The target is a Cupin 2 conserved barrel domain-containing protein from the Patescibacteria group.

Target sequence: MKLHKKFNHDLPGVHVWGERGEVDIRINFGTFRAGEVFHPDPKHYHNDRTTYFCVLDGMLIVEVEGKEIIVNQDAMLEVSSMEVYRTIGVGGQGCIFVVIGSHNKPSRIVVEN

Starting antibody Fv, with heavy (H:) and light (L:) chains each numbered sequentially: VH: EVQLQQSGPELVKPGASVKMSCKASGYTLTSYDIHWVKQKPGQGLEWIGYIDPKNGNTKYNEKFKGKATLTSDKSSSTAYMELSSLTSEDSAVYYCARGQSFQYWGQGTLVTVSA VL: DIVMTQSPATLSVTPGDRVSLSCRASQSIGLYLHWYRQKSHESPRLLIKYVNVRMSGIPSRFSGSGSGSDFTLSINSVEPEDVGVYYCQNVDLESSTFGSGTKLEIK

Computed backbone of the complex, before any changes:
């Protein structure tokens, strides 16, 4: 067994569980309190990865193919490969969330506009 | 910057049709739905419907089926609404707006149907 | 179909007052509720989306709350520039409905 420590993500307030090559799936963990600034992702997709958004508390807003989707405790959002998405906001009372990628290899393809 | 620029005011006779435009700039038209909203003078906002410019799919408020027709043209980055069989009840300002949370609005097109 | 009911229809206040604008849906709409302000001769302006997400550039005196079918827009110290008509909106992936509006006036 291995205990994987978290480390910082590019996005403020987000952490990663396990290094590339050490963990088979991608796990991002975000914690935002009320009033904390959320920095939206650029638009992107993966040609070979499914991404799951799970909210433990509050509300996360994800844009998928130009549609805004609220994610809260009632559901998990699944984003398929080739779908263009980005995380655009958290609720005004904050959010605690986990984002899971089906693999942990570099695969993000940024899209303009 | 994202902008939606609408066509100018229209003065039309009852029974005629009018087609107005909403030109998008600062982003790719096919990335987001375009919604249309009616506002009669001194009255509230009424949702007409939307078009998905990527594929041409539309959804209409039942009240406006048969009245409004939504189209778009990718090459000119423009969405259109045509109103048919005009009556005085169609006299209003018509707005276009982008997305599902209407952050970006056009300036409105005034349609006046003279009896 | 969903009906969005706003109350009061008109609200007359003094600058500095704390005010609350009510919006009720005829059935549960979850968190799919937006607030707009429209000033005379202008397009509506999105203030708050999804109940409580304040848009960039909107002063912190504006806040939203509620869930399900009952929602409130609060202004904790009204300023003269806040005059206008406030609309709530239910919108989901398929359709949209606006409320009837609340006119905010300064005495």
């Amino acid at each position: 067994m291995k205990l994987h420590k978290k480390f910082n993500h590019d996005l403020p307030g987000v952490h990663v569980w396990g290094e590339r090559g050490e963990v088979d799936i991608r796990i991002n963990f975000g914690t935002f309190r009320a009033g904390e600034v959320f920095h939206p992702d650029p638009k992107h997709y993966h040609n070979d990865r499914t991404t799951y958004f799970c909210v433990l508390d509050g509300m996360l807003i994800v844009e998928v193919e130009g549609k805004e989707i609220i994610v809260n405790q009632d559901a998990m959002l699944e984003v398929s490969s080739m779908e263009v998405y980005r995380t655009i906001g958290v609720g005004g009372q904050g959010c605690i969330f986990v984002v899971i990628g089906s693999h942990n290899k570099p695969s993000r393809i940024v899209v303009e506009n | 910057e994202v902008q939606l620029q609408q066509s100018g005011p229209e003065l039309v006779k009852p029974g005629a049709s009018v087609k107005m435009s909403c030109k998008a700039s600062g982003y790719t038209l096919t990335s987001y739905d375009i919604h249309w909203v009616k506002q009669k003078p001194g009255q509230g906002l009424e949702w007409i419907g939307y078009i998905d410019p990527k594929n041409g799919n539309t959804k209409y408020n039942e009240k406006f089926k048969g009245k409004a027709t939504l189209t778009s043209d990718k090459s000119s980055s423009t969405a259109y609404m045509e109103l048919s069989s005009l009556t005085s009840e169609d006299s209003a300002v018509y707005y276009c707006a982008r997305g599902q949370s209407f952050q970006y609005w056009g300036q409105g097109t005034l349609v006046t149907v003279s009896a | 179909d969903i009906v969005m009911t706003q109350s009061p229809a008109t609200l007359s206040v003094t600058p500095g007052d704390r005010v609350s604008l009510s919006c009720r849906a005829s059935q549960s709409i979850g968190l799919y509720l937006h607030w707009y302000r429209q000033k005379s001769h202008e397009s509506p302006r999105l203030l708050i989306k999804y109940v409580n997400v304040r848009m960039s550039g909107i002063p912190s005196r504006f806040s939203g709350s509620g869930s399900g079918s009952d929602f409130t827009l609060s202004i904790n110290s009204v300023e003269p520039e806040d005059v206008g008509v406030y609309y709530c909106q239910n919108v989901d992936l398929e359709s949209s409905t606006f409320g009837s509006g609340t006119k905010l006036e300064i005495k």

All structures and binding effects here came from computation, and none was measured.

The first round made the swaps H:S31H+H:K54R+L:K49S. H:S31, in CDR-H1, had only grazed the target's K43, E65, G66 and N113 (target residues carry no prefix). H:K54, in CDR-H2, had formed a salt bridge with E65, and the framework residue L:K49 had formed one with E68. The trio was flagged for a predicted loss of affinity, so the starting design remained the incumbent, the best so far. The histidine hydrogen-bonded to K43 and the N113 backbone, and the arginine kept the E65 bridge, but the short serine had no lasting contact. Losing the charge beside E68 may have outweighed the new bonds.

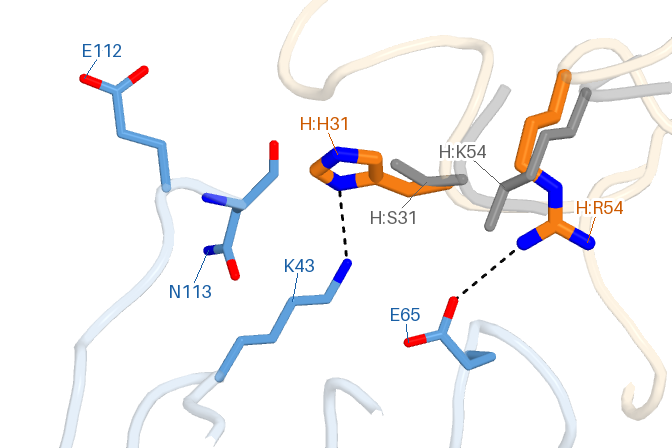
H:S31H and H:K54R near K43, E65 and N113, with old side chains in gray, new ones in orange and target residues in blue. Here and below, any dashes link polar atoms that lie close in one sampled model; the discussion ignores those that don't recur across predictions.

Round 2 tried L:Y50K in CDR-L2, where the tyrosine had lain against M59, I61, E68 and I70 and hydrogen-bonded to E68. When the swap was introduced, predicted binding declined sharply, and no reliable pose emerged. Lysine could in principle pair with E68, but its slender chain was probably a poor substitute for a ring covering methionine and isoleucine side chains.

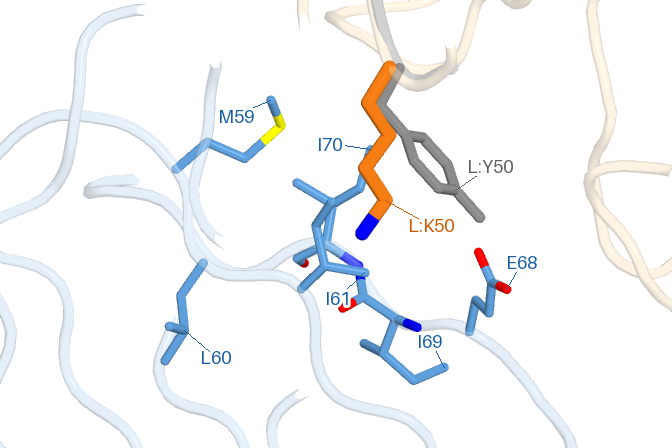
L:Y50K laid onto the earlier pose, beside M59, I61, E68 and I70.

Next came H:T28I+H:D33E+L:Y32F. In CDR-H1, H:T28 had brushed N113 and H:D33 had made a salt bridge with K67, while L:Y32 in CDR-L1 had rested on I70. The takeaway was that modelled binding deteriorated badly, leaving no trustworthy structure to inspect. Even a conservative change like aspartate to glutamate can push a charge out of position, but the blame could not be assigned to any one swap.

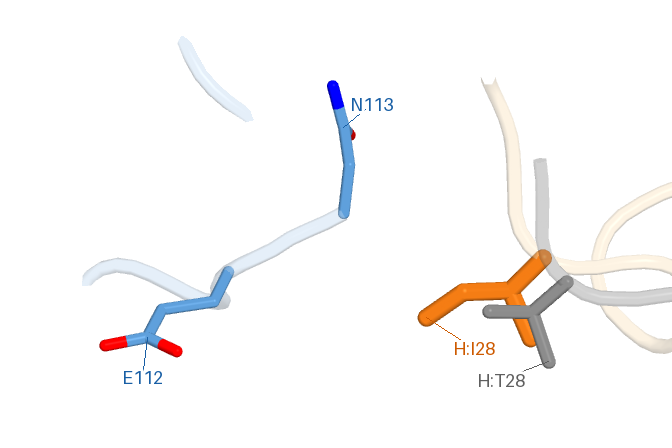
H:T28I near the target's E112 and N113.

Round 4 combined H:Y32F+L:L31M+L:Y32T. H:Y32, in CDR-H1, had hydrogen-bonded to K43 and E63 while leaning on E63 and G66. In CDR-L1, L:L31 had touched M59 and L:Y32 had touched I70. Much weaker binding was computed, with no dependable placement on the target. Phenylalanine lacks tyrosine's hydrogen-bonding hydroxyl, and both light-chain swaps reshaped nonpolar contacts, so several causes were possible.

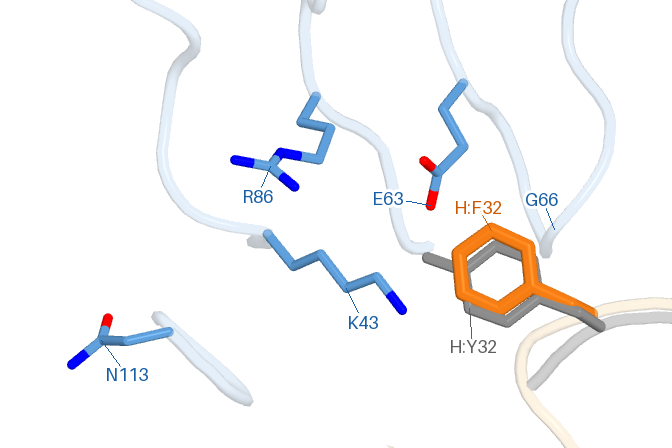
H:Y32F with K43, E63 and G66.

Round 5 brought H:Y32W+H:Q100N+L:N52D. H:Y32 had its hydrogen bonds to K43 and E63. H:Q100, in CDR-H3, had lain along K67 and bonded to the E68 backbone, and L:N52, in CDR-L2, had sat against G92 and bonded to its backbone. This variant was predicted to bind more avidly than the incumbent, and all three swaps were carried forward.

The tryptophan gave up the tyrosine's hydrogen bonds but spread across E63, G66, K67 and E68. H:N100 kept the E68 backbone bond and nestled against that residue, and L:D52 kept the bond to G92. Nearby, H:S31 and H:D33 gained backbone-to-backbone hydrogen bonds with G66, and H:K54 gained a bond to the E65 backbone. The broader ring and shorter CDR-H3 side chain may together have let the heavy chain settle closer to this loop.

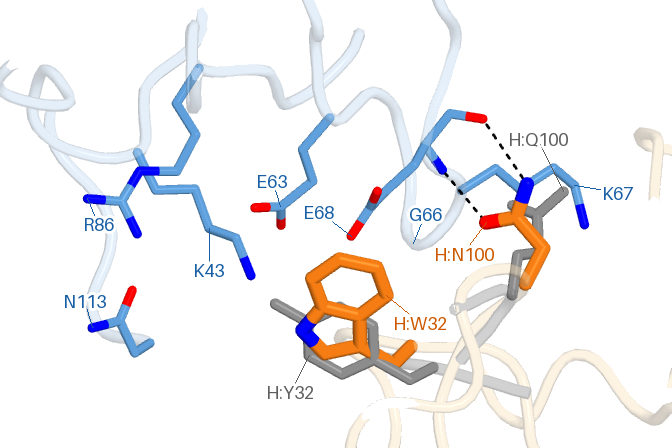
H:Y32W and H:Q100N with K43, E63, G66, K67 and E68.

Round 6 made the single swap L:Y32K, removing the CDR-L1 ring that had rested on I70. It was flagged for a predicted affinity gain, and the variant became the incumbent. The lysine hardly reached I70, but neighboring L:L31 regained its contact with M59. Dropping the ring may have let the loop sit more comfortably, though the contacts did not fully explain the gain.

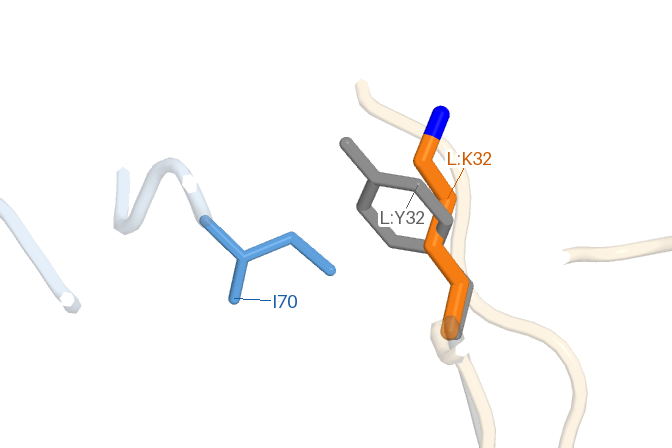
L:Y32K beside the target's I70.

Round 7 tested H:T28I+H:S101D+L:L31K. By now H:T28 was hydrogen-bonding to the N113 backbone. H:S101, in CDR-H3, had a hydrogen bond to E68, and L:L31 lay against M59. With these swaps in the incumbent, predicted binding fell steeply and no credible pose was found. Isoleucine cannot make threonine's side-chain hydrogen bond, and aspartate would put a negative charge beside E68. Either could have hurt.

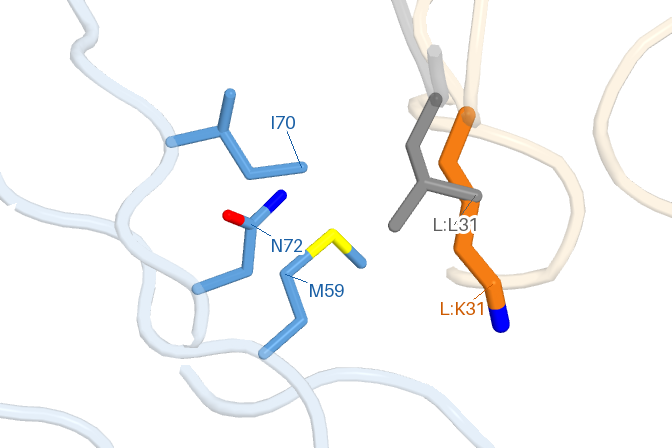
L:L31K near M59, I70 and N72.

Round 8 applied H:Y50D+H:N100W+L:D52Y. H:Y50, in CDR-H2, had only skimmed K67, while H:N100 and L:D52 had held the backbones of E68 and G92, respectively. The upshot was a severe deterioration in predicted binding, and the complex could not be modelled with confidence. Large rings had replaced small residues that sat close to the target's main chain, so crowding was plausible, although losing H:Y50 could also have been enough.

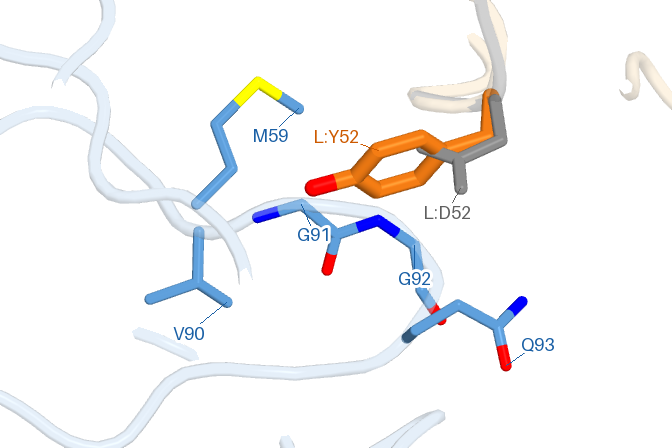
L:D52Y laid onto the earlier pose, near M59, G91, G92 and Q93.

Round 9 took L:L31K alone, replacing the leucine beside M59. Computed binding was essentially unaltered, and the incumbent stayed. The lysine still leaned on M59, presumably using the hydrocarbon part of its side chain much as leucine had. That pointed to the heavy-chain swaps as the likelier trouble in round 7.

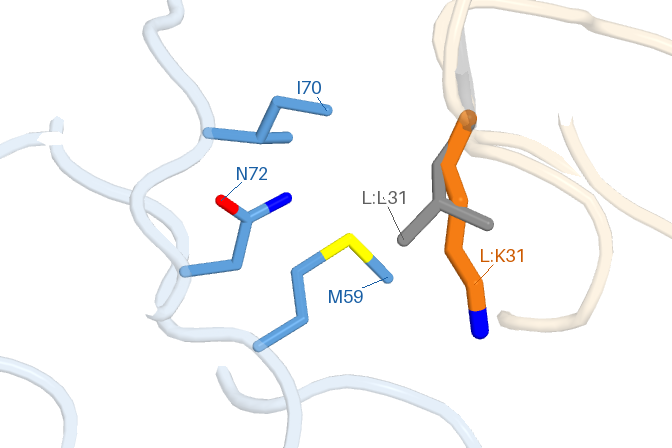
L:L31K with the target's M59, I70 and N72.

Round 10 joined H:Y27N+L:K49R+L:D52T. H:Y27, in CDR-H1, had made only glancing contact with N113. L:K49 had its salt bridge to E68, and L:D52 its backbone bond to G92. The variant was expected to bind far less avidly than the incumbent, and its pose was unresolved. Arginine kept the charge but added bulk, threonine branches close to the backbone, and H:Y27 may have supported its own loop. These effects could not be separated.

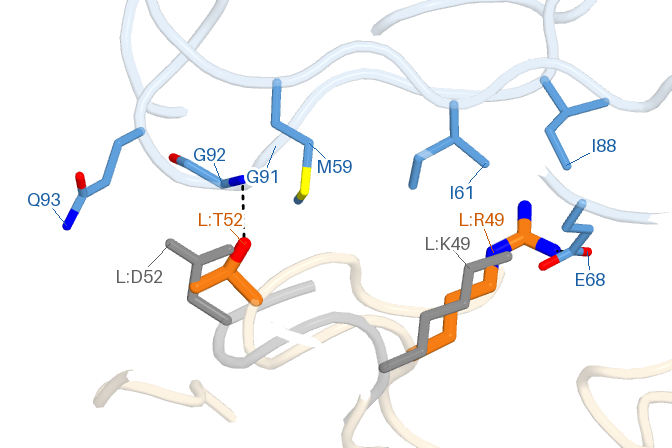
L:K49R and L:D52T near I61, E68, G91 and G92.

Round 11 tried L:Y50E, again replacing the tyrosine that covered M59, I61 and I70 and bonded to E68. The flag was for a large predicted affinity loss, with no convincing pose. Glutamate might have repelled E68, but positively charged lysine had also fared badly here. The simpler inference was that this largely nonpolar patch needed the tyrosine's flat surface.

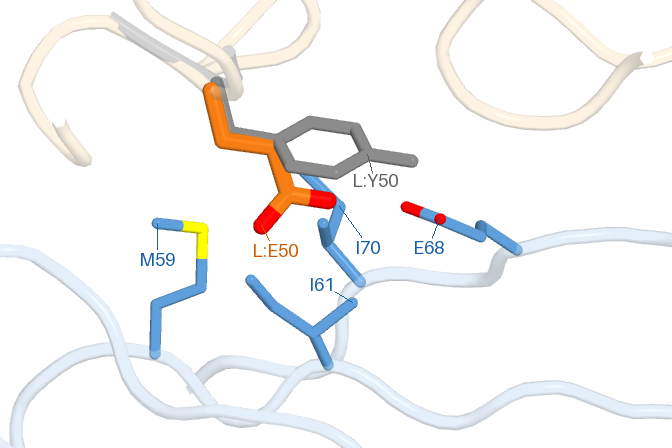
L:Y50E laid onto the earlier pose, beside M59, I61, E68 and I70.

Round 12 used H:Y27R+H:S101Y+L:Y50W. H:Y27 had been at the fringe of N113, while H:S101 and L:Y50 had both hydrogen-bonded to E68, the latter from its seat on the nonpolar patch. Once these swaps went in, modelled binding declined drastically and the antibody had no well-defined position. Enlarging both E68 partners may have overfilled the space, but this round could not show whether tryptophan alone would be tolerated.

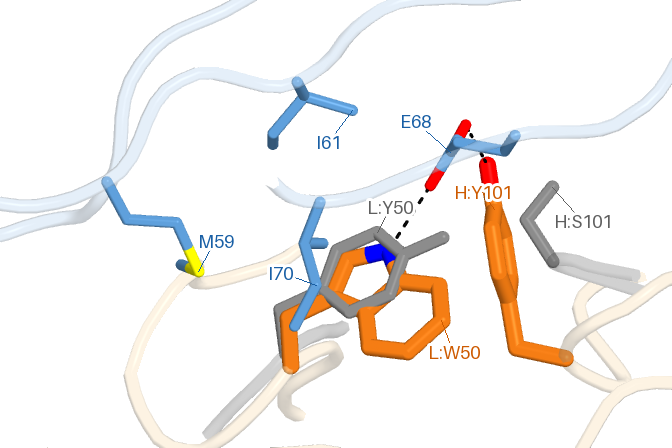
L:Y50W and H:S101Y around M59, I61, E68 and I70.

Round 13 made H:N100Q, restoring the original glutamine where asparagine had nestled against E68 and bonded to its backbone. The takeaway was that predicted binding deteriorated greatly. Glutamine kept the backbone bond but not the snug contact. H:W32 lost touch with K67, and H:D33 lost its backbone bond to G66. A new hydrogen bond from H:S31 to K43 and a salt bridge from H:D52 to K67 did not compensate. One extra methylene apparently disturbed the fit of CDR-H1, suggesting that asparagine had been an important part of round 5.

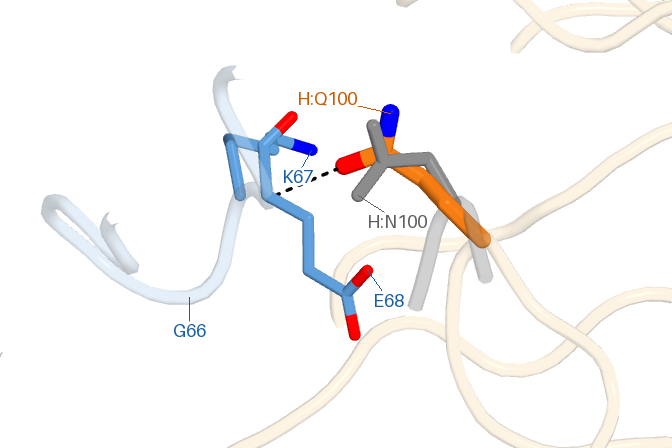
H:N100Q beside G66, K67 and E68.

Round 14 tested H:Y50I, at the CDR-H2 tyrosine that had scarcely met K67. Far weaker binding was computed, without a reliable pose. So slight a contact did not explain the result. The ring may have braced the surrounding binding loops, a role that neither isoleucine nor the aspartate of round 8 would be likely to fill.

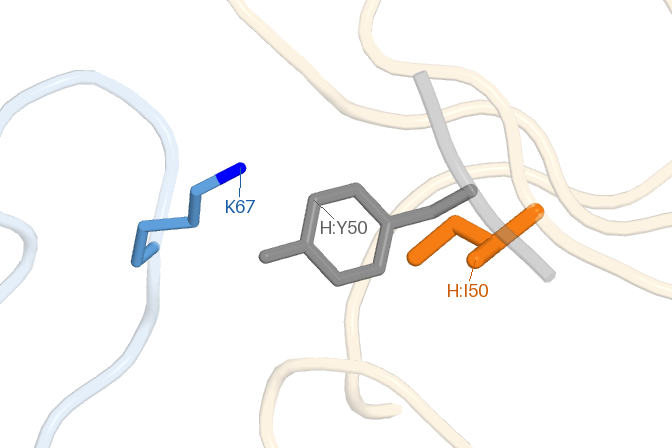
H:Y50I near the target's K67.

Round 15 tried L:L93Q in CDR-L3, where the leucine had rested against K67 in the incumbent. The variant was predicted to bind less avidly. Glutamine made no persistent contact, and H:D33 also stopped pressing against K67. The leucine had probably helped hold that lysine's hydrocarbon stem in place, a job less suited to a polar amide.

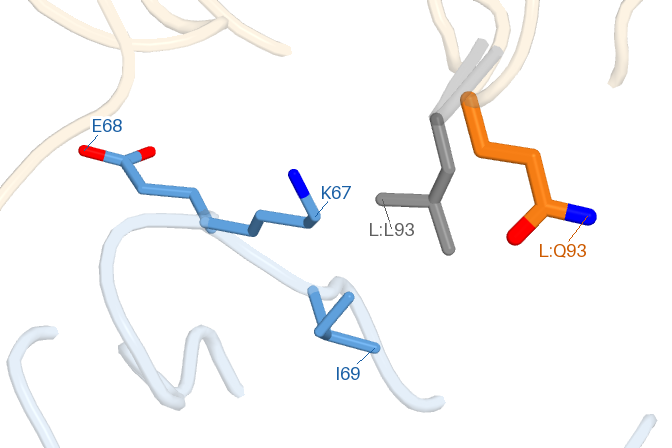
L:L93Q near K67, E68 and I69.

Round 16 combined H:S31K+H:S101N+L:K32M. H:S31 had shared a backbone hydrogen bond with G66, H:S101 had bonded to E68, and L:K32 had lightly brushed I70. The set was flagged for a major predicted loss of affinity, and no dependable structure emerged. Lysine at H:31 might have repelled K43. Every replacement of H:S101 had also come in a poorly performing variant, hinting at a tight space, though always alongside other swaps.

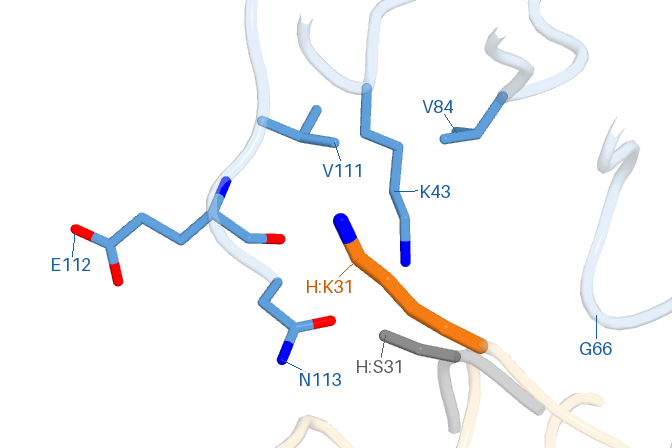
H:S31K laid onto the earlier pose, near K43, G66, E112 and N113.

Round 17 made H:K54A. The lysine had lain along E65, formed a salt bridge with it and hydrogen-bonded to its backbone. When alanine was introduced, predicted binding declined, and the incumbent stayed. The small side chain had no steady contact, and H:W32 slipped away from K67. The lysine's reach and charge had likely helped anchor the heavy chain on this loop.

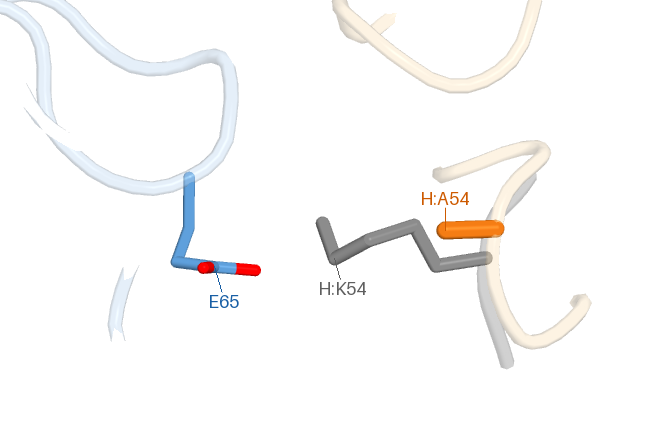
H:K54A beside the target's E65.

The best design overall was the one from round 6, carrying H:Y32W+H:Q100N+L:N52D+L:Y32K. It was predicted to bind far better than the start, with moderate confidence in the modelled interface.

Final sequences: VH: EVQLQQSGPELVKPGASVKMSCKASGYTLTSWDIHWVKQKPGQGLEWIGYIDPKNGNTKYNEKFKGKATLTSDKSSSTAYMELSSLTSEDSAVYYCARGNSFQYWGQGTLVTVSA VL: DIVMTQSPATLSVTPGDRVSLSCRASQSIGLKLHWYRQKSHESPRLLIKYVDVRMSGIPSRFSGSGSGSDFTLSINSVEPEDVGVYYCQNVDLESSTFGSGTKLEIK

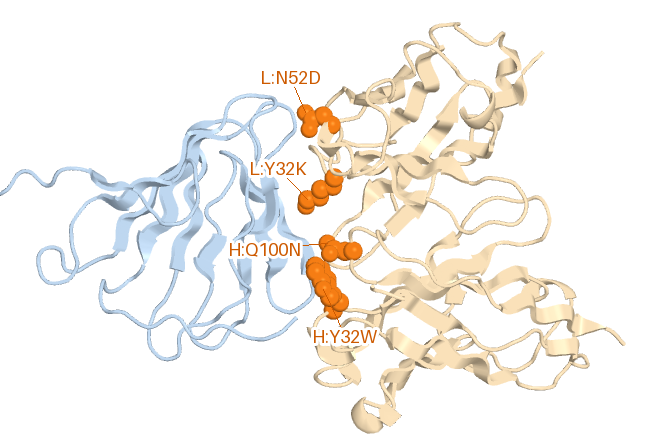
The whole final complex, with the target in pale blue, the binder in pale orange and side chains that differ from the start as orange spheres.

The predictions favored a close fit along the target's stretch from E63 to E68. That meant a broad tryptophan at H:32, backbone hydrogen bonds to G66 and, most clearly, a short asparagine at H:100 against E68. Charges were matched by lysine at H:54 for E65, aspartate at H:33 for K67 and lysine at L:49 for E68, which also accepted a hydrogen bond from the small H:S101. A nonpolar leucine at L:93 supported K67.

On the neighboring patch of M59, I61 and I70, the predictions favored tyrosine at L:50, with the compact L:D52 reaching the G92 backbone. CDR-L1 was more accommodating: lysine did better than tyrosine at L:32 and about as well as leucine at L:31. The changes they disfavored were a charged residue at L:50, a longer side chain at H:100, a polar one at L:93, truncation of H:K54 and removal of the H:Y50 ring, however little it touched the target. Extra bulk around E68 also looked risky, though that evidence came mostly from combined swaps.